Substitutions in a nanobody against a Gemmatimonadota copper-binding protein

The starting design is a nanobody set against a helix and neighboring strand of a Gemmatimonadota copper-binding protein, possibly just one domain of it. Structures and outcomes here are all computed by structure prediction, and none is measured.

Target: MKTTRLKVSGMTCGHCVSTVEKSLRNQRGVRNATVHLESGAAEVEYDESAVAPEQLIAAVEEEGYPATFDGPGA

Starting design: QVQLVESGGGLVQAGGSLRLSCAASGFLSNIIEMAWYRQAPGKEREWVAAIFISVDLTRYADSVKGRFTISRDNAKNTVYLQMNSLKPEDTAVYYCNVLRREGEYYSGRYWGQGTQVTVSA

Here is the predicted structure of the unmutated complex.
Amino acid sequence: MKTTRLKVSGMTCGHCVSTVEKSLRNQRGVRNATVHLESGAAEVEYDESAVAPEQLIAAVEEEGYPATFDGPGA
Amino acid sequence: QVQLVESGGGLVQAGGSLRLSCAASGFLSNIIEMAWYRQAPGKEREWVAAIFISVDLTRYADSVKGRFTISRDNAKNTVYLQMNSLKPEDTAVYYCNVLRREGEYYSGRYWGQGTQVTVSA
């Protein structure tokens, strides 16, 4: 298990946060995802043998939000 | 730094095709993703398509699936968007961007200035 922090751009409301959290949590190998609206941070706990971290970026981007890797997470 | 220049935009009738190009220059090591976004007047910028280079993965927005194809030239740092069966709803400024890994845990996004695509009825 690893953690990573994503910086997610363009989220403007709580619905956006819920959509991004659900998209991340639906990825195979993701144990948990927590998204913070004000900072734009997403903390993702995942099995690195089951999902490549780039797929986390793809999941968020598919919902319409550009994302970057922004730290190892908590 | 990464610099991006889009080209290939223009005016086309509905049902027509255009091919967009995005040439990248500068620091091009460790590119993770090359992507296209678009922004229509009065709307939020929206994601269109992406190619994830390190994992050989392509993704498309539902609104363009089956009509648009993203590709890249391995020998050139250039990404393409082939746009077929164009609709007036595809009218927008199309932006290229690159996601570059900048350390084990960090990355940055770099954006082009955009190219206009106009689809007339």
């Amino acid at each position: 298990m690893k953690t990573t922090r994503l910086k997610v751009s363009g989220m403007t409301c709580g619905h956006c946060v819920s959509t991004v959290e659900k998209s991340l949590r639906n990825q195979r190998g993701v144990r948990n995802a927590t998204v913070h609206l004000e900072s734009g941070a997403a903390e993702v706990e995942y099995d690195e043998s089951a999902v490549a971290p780039e797929q986390l970026i793809a999941a968020v981007e598919e919902e319409g939000y550009p994302a970057t890797f922004d730290g190892p997470g908590a | 730094q990464v610099q991006l220049v889009e080209s290939g935009g223009g005016l086309v009738q509905a049902g027509g095709s255009l091919r967009l190009s995005c040439a990248a220059s500068g620091f091009l090591s460790n590119i993770i993703e090359m992507a296209w976004y678009r922004q229509a007047p009065g709307k939020e910028r929206e994601w269109v398509a992406a190619i994830f280079i390190s994992v050989d993965l392509t993704r498309y927005a539902d609104s363009v699936k089956g009509r648009f194809t993203i590709s890249r030239d391995n020998a050139k740092n250039t990404v393409y968007l082939q746009m077929n069966s164009l609709k007036p709803e595809d009218t927008a400024v199309y932006y290229c961007n690159v996601l570059r890994r900048e350390g084990e845990y960090y990355s940055g996004r770099y954006w082009g200035q955009g190219t206009q695509v106009t689809v007339s009825a």

Numbering is sequential along each chain, with no antibody scheme. The binder's CDR2 and framework residues Y37 and W47 cover the acidic helix carrying target E54, E61 and E62. CDR3 follows the target from P66 to P72, with binder Y105 and S107 making backbone hydrogen bonds to target G71 and F69. Each variant is compared with the working design, the best so far.

1. L99A/Y106M. Binder L99 rests against target I57 and T68, and Y106 against target D70 and G71. The variant scores far below the starting design. A99 has no steady contact, M106 keeps only D70, and binder R109 leaves T68, although Y105 gains a backbone bond to D70. Shrinking the leucine plausibly leaves a gap between helix and strand, but the substitutions are not separated.

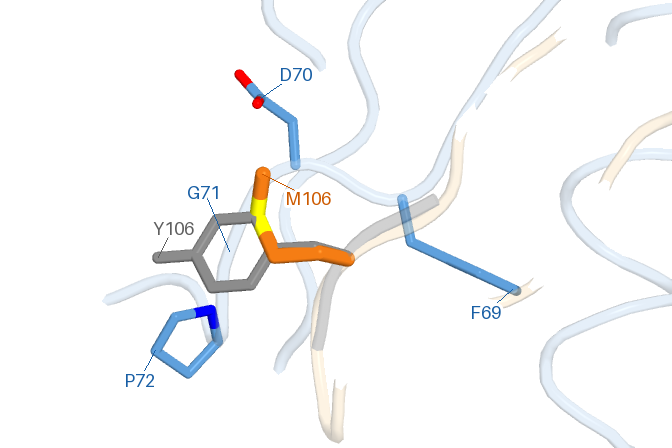
Y106M near target D70 and G71, with the old side chain gray, the new one orange and target residues blue. Dashes in these pictures mark polar contacts in a single prediction; a bond that most other predictions lack is treated as absent in the text.

2. V55I/G108E. Binder V55 leans on target E54, while G108 only grazes target T68. The calculation favors this pair, which becomes the working design. I55 still meets E54, and E108 makes no steady contact. Isoleucine may cover the helix a little more fully, but the contacts do not explain the gain.

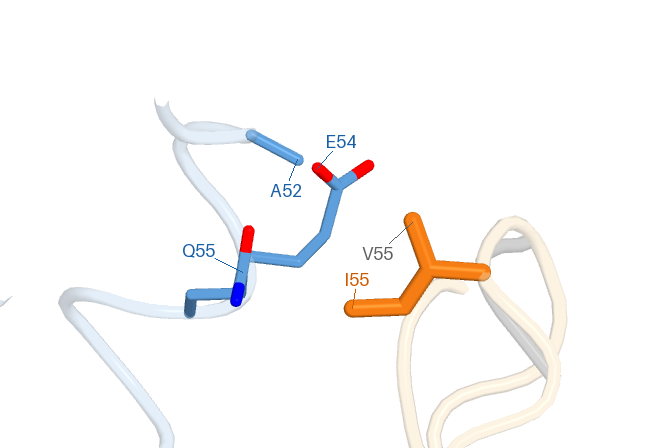
V55I beside target A52, E54 and Q55.

3. I32W/S107V. Binder I32 touches target E54 and F69, and S107 lies against F69 and hydrogen-bonds to its backbone. This scores far below the working design. The binder can no longer be placed with confidence. Tryptophan may crowd the site, or valine may disturb the strand pairing, since it is branched and lacks a hydroxyl.

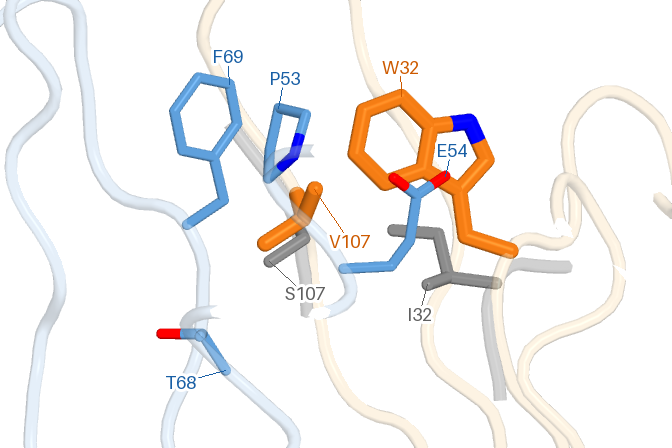
S107V and I32W around target E54, T68 and F69.

4. E33K/Y105M. Binder E33 sits near the like-charged target E61, and Y105 contacts target G71 and P72. The pair is strongly disfavored. K33 forms a salt bridge with E61, but M105 loses the target, binder Y37 and W47 stop packing against E61, and Y37 also leaves P66. The new charge pair apparently cannot offset that disruption, whichever substitution causes it.

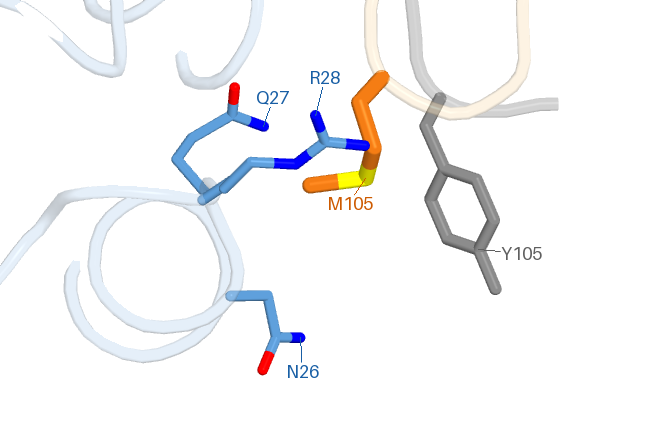
Y105M with target N26, Q27 and R28, the old binder laid onto the new pose.

5. S54R/R101M. Binder S54 hydrogen-bonds to target E54, and R101 lies against target F69. The variant scores above the working design and replaces it. R54 now makes a salt bridge with E54, while M101 keeps the F69 contact. A positive charge at the acidic helix and a nonpolar chain at the phenylalanine both make chemical sense, so either could be responsible.

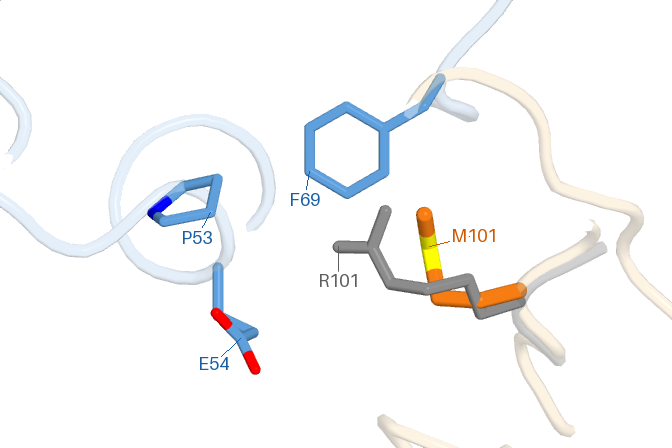
R101M near target P53, E54 and F69.

6. Y105T/Y106R. These binder tyrosines cover target D70 through P72. The calculation is about indifferent, so the working design stays. T105 keeps the G71 backbone bond and its packing. R106 adds a salt bridge and hydrogen bond to D70 but approaches the positive target R5, and binder E104 loses a salt bridge to target K2. Gains and losses may cancel.

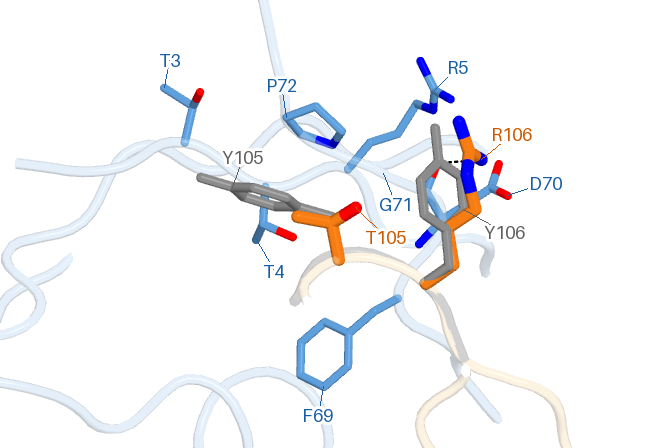
Y105T and Y106R among target R5, D70, G71 and P72.

7. N30G. Binder N30, in CDR1, has no steady contact with the target. The result is level with the working design and is not carried forward. Glycine makes no contact either. The salt bridge from binder E104 to target K2 disappears again, suggesting that it contributes little.

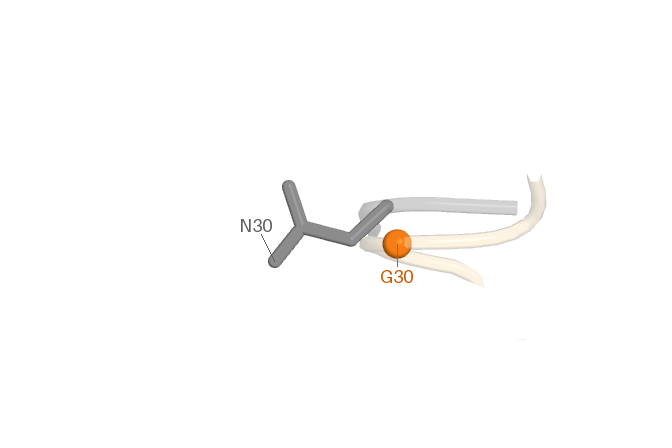
N30G, with no target residue close enough to be drawn.

8. I32M/Y105H. Binder I32 touches target E54 and F69, and Y105 meets target G71 and P72. Little changes in the ranking, and neither is kept. Both new residues preserve those contacts, although binder R54 loses its salt bridge and I55 its contact with target A52. Flexible methionine seems an adequate stand-in for isoleucine, and the backbone bond at 105 needs no tyrosine.

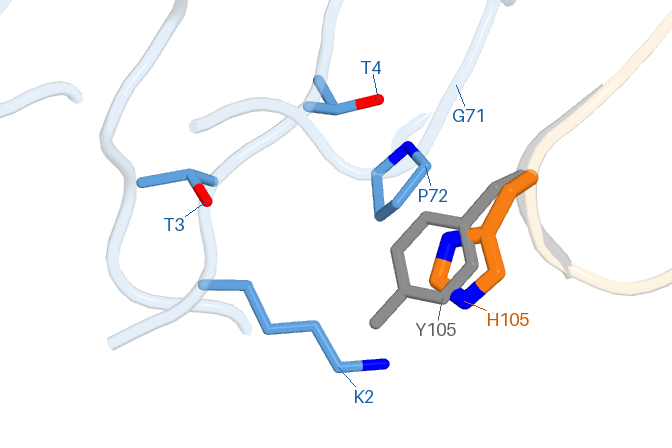
Y105H near target K2, G71 and P72.

9. E33N/E108G. Binder E33 is close to target E61, and E108 brushes target T68. This variant scores far below the working design. N33 hydrogen-bonds to E61 and G108 has no steady contact, but the binder adopts a different pose. Restoring glycine may loosen CDR3, though the asparagine could equally be responsible.

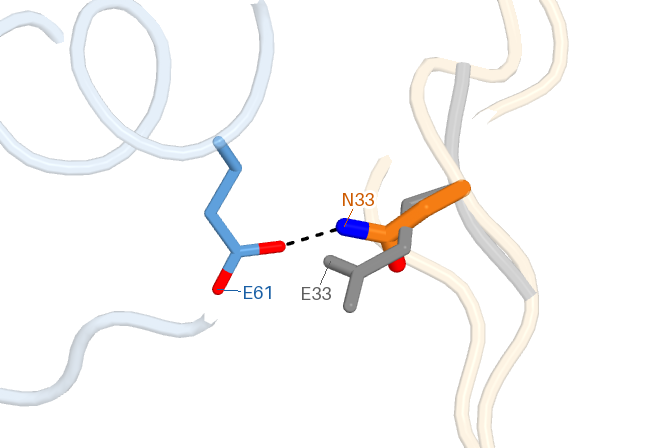
E33N beside target E61, the old binder laid onto the new pose.

10. F52Y. Binder F52 sits on the helix at target E54, I57 and A58. The outcome is essentially a tie, and phenylalanine stays. Y52 gains a hydrogen bond to target E61 but loses I57, while binder R54 adds packing against E54. This looks like an even trade of nonpolar contact for polar.

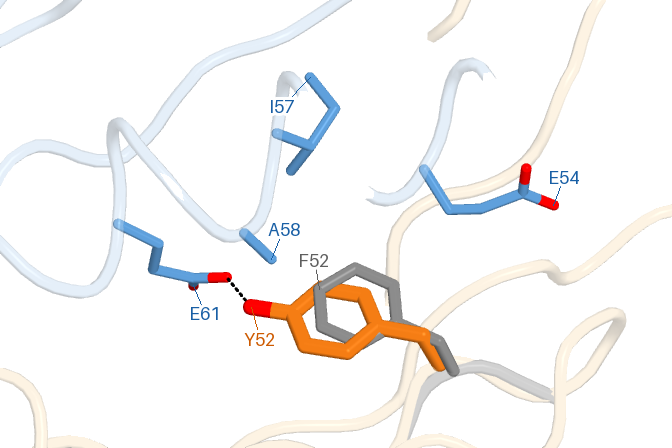
F52Y against target E54, I57, A58 and E61.

11. A50S/Y106F. Binder A50 just reaches target E61, and Y106 lies over target D70 and G71. The pair is neither favored nor disfavored, and is set aside. S50 hydrogen-bonds to E61, and F106 keeps both contacts. The tyrosine hydroxyl appears dispensable, and another bond to E61 brings no evident benefit.

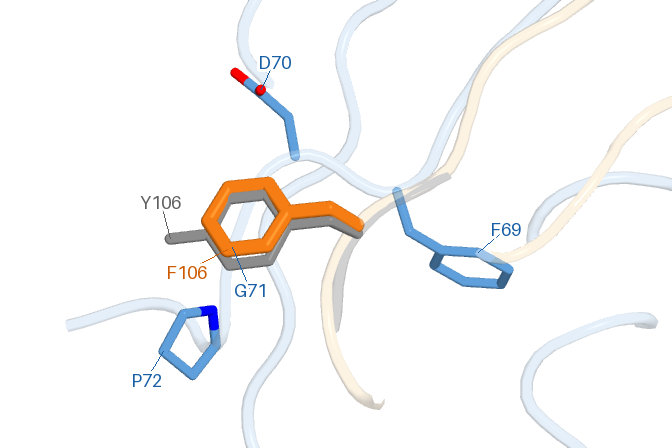
Y106F beside target F69, D70, G71 and P72.

12. S107R. Binder S107 pairs with target F69 through its backbone and adds a further hydrogen bond there. The calculation strongly disfavors the substitution, and no reliable pose emerges. This single change shows that the position is sensitive. Arginine probably cannot fit where serine tucks against the strand, and S107V alone might likewise explain variant 3.

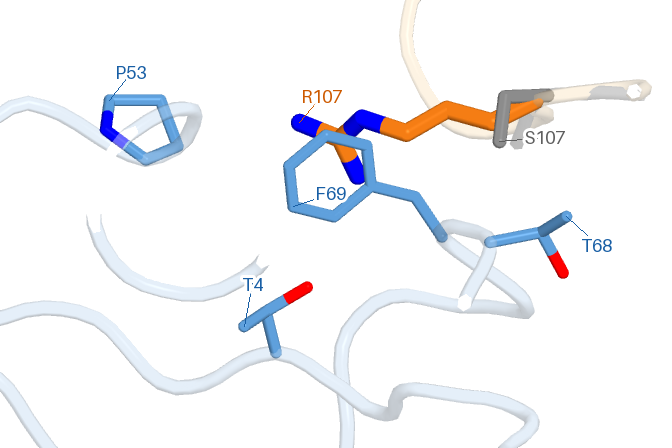
S107R near target T68 and F69, the variant laid onto the earlier design's pose.

13. E104Q/R109I. Binder E104 forms a salt bridge with target K2. R109 forms one with target E61, touches P66 and T68, and bonds to the A67 backbone. The variant ranks alongside the working design, which stays. Q104 has no steady contact, I109 keeps only T68, and binder Y37 stops packing against E61. Neither salt bridge seems essential, though the contacts do not explain why so much loss is tolerated.

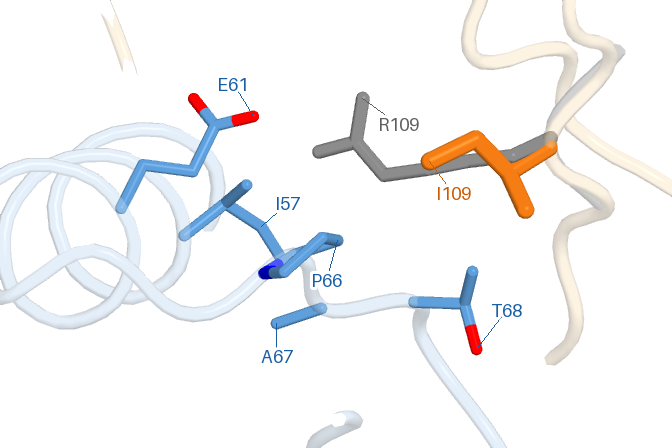
R109I near target E61, P66, A67 and T68.

14. E33P/L99P. Binder E33 neighbors target E61, and L99 spans target I57 and T68. The pair scores far below the working design, leaving the complex without a trustworthy arrangement. Proline removes a backbone hydrogen-bond donor and restricts the chain, so either substitution could distort the binding face.

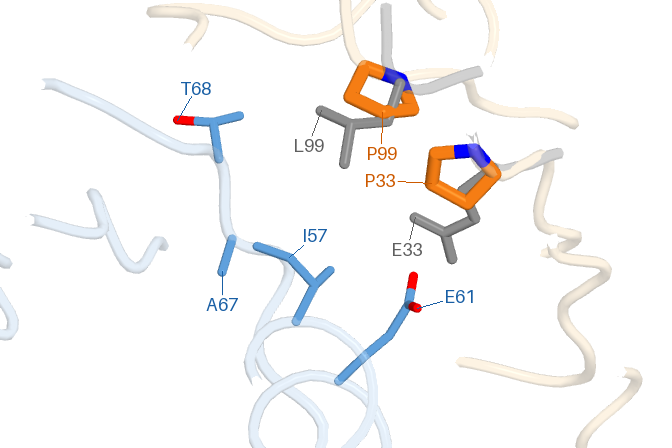
L99P and E33P near target I57, E61 and T68, the variant laid onto the earlier design's pose.

15. E33G/E104D. Binder E33 faces the negative target E61, while E104 pairs with target K2. There is no appreciable change, and the pair is not kept. Neither new residue holds a contact, and binder I32 loses target F69. Any relief from removing the like charge seems small or is offset by these losses.

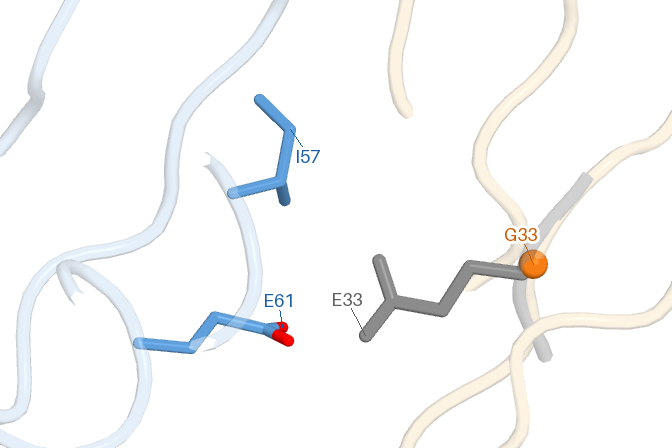
E33G near target I57 and E61.

16. A35G. Binder A35 makes only glancing contact with target E61. Glycine is favored by the calculation and enters the working design. G35 has no steady contact itself, but binder R45 now reaches target P66, while E104 loses K2 and R109 leaves T68. Removing the methyl group may let the framework settle more comfortably against the target.

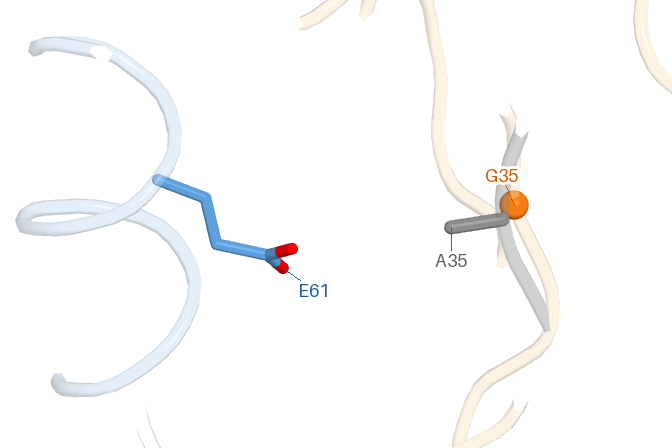
A35G beside target E61.

17. L57W/Y105K. Binder L57 skims target Q55, and Y105 meets target G71 and P72. This comes out about even and is not adopted. W57 rests against target Q55 and A58. K105 retains the backbone bond and packing but sits near the positive target K2. Repulsion could offset the added helix contact, or both could be minor.

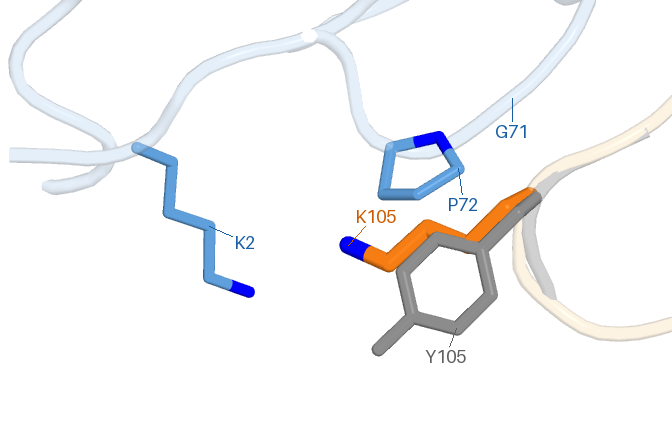
Y105K near target K2, G71 and P72.

18. Y106F/R109Y. Binder Y106 covers target D70 and G71, and R109 bonds to target E61 and the A67 backbone. The variant is strongly disfavored. F106 keeps its contacts, while Y109 hydrogen-bonds to E61 and A67 and lies against P66, A67 and T68. However, binder Y37 loses its packing against E61, and R45 leaves P66. Since Y106F was tolerated in variant 11, the likelier cause is the ring at 109 crowding the framework away.

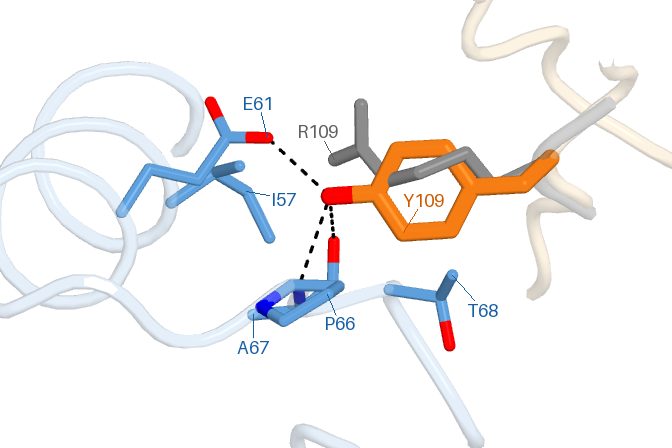
R109Y among target E61, P66, A67 and T68.

The best design is variant 16, carrying A35G/S54R/V55I/R101M/G108E. It scores far above the start, with a confidently predicted interface.

Final design: QVQLVESGGGLVQAGGSLRLSCAASGFLSNIIEMGWYRQAPGKEREWVAAIFIRIDLTRYADSVKGRFTISRDNAKNTVYLQMNSLKPEDTAVYYCNVLRMEGEYYSERYWGQGTQVTVSA

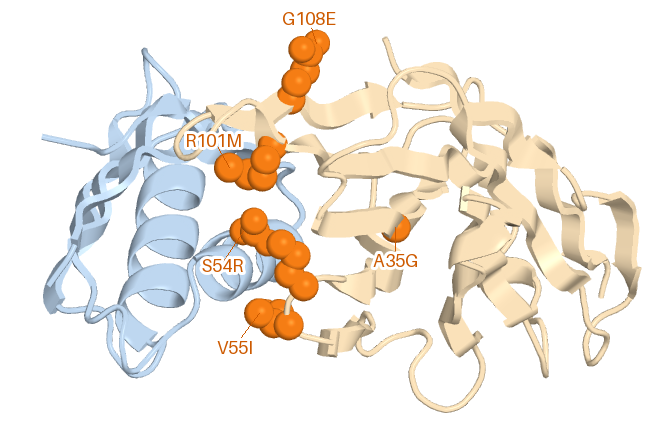
The final complex, with the target pale blue, the binder pale orange and side chains that differ from the start as orange spheres.

The predictions favor a binder that covers the acidic helix while pairing with the strand at target F69 to G71. On the strand side, they favor small, polar S107, with nonpolar I32 and M101 against target F69, and probably L99 spanning target I57 and T68. On the helix, they favor an aromatic residue at binder position 52, with R54 and I55 at target E54, although those two each arrived with another substitution. Binder Y37, W47 and R59 cover target E61 and E62, and glycine is preferred to alanine at 35.

Binder positions 105 and 106 accept several side chains, provided the strand pairing apparently holds. The predictions argue against bulk at 107 and, less certainly, against shrinking L99, prolines at 33 or 99, and tyrosine at 109. Extra bonds to target E61 bring no predicted gain in any variant, so preserving the packing around it looks more useful.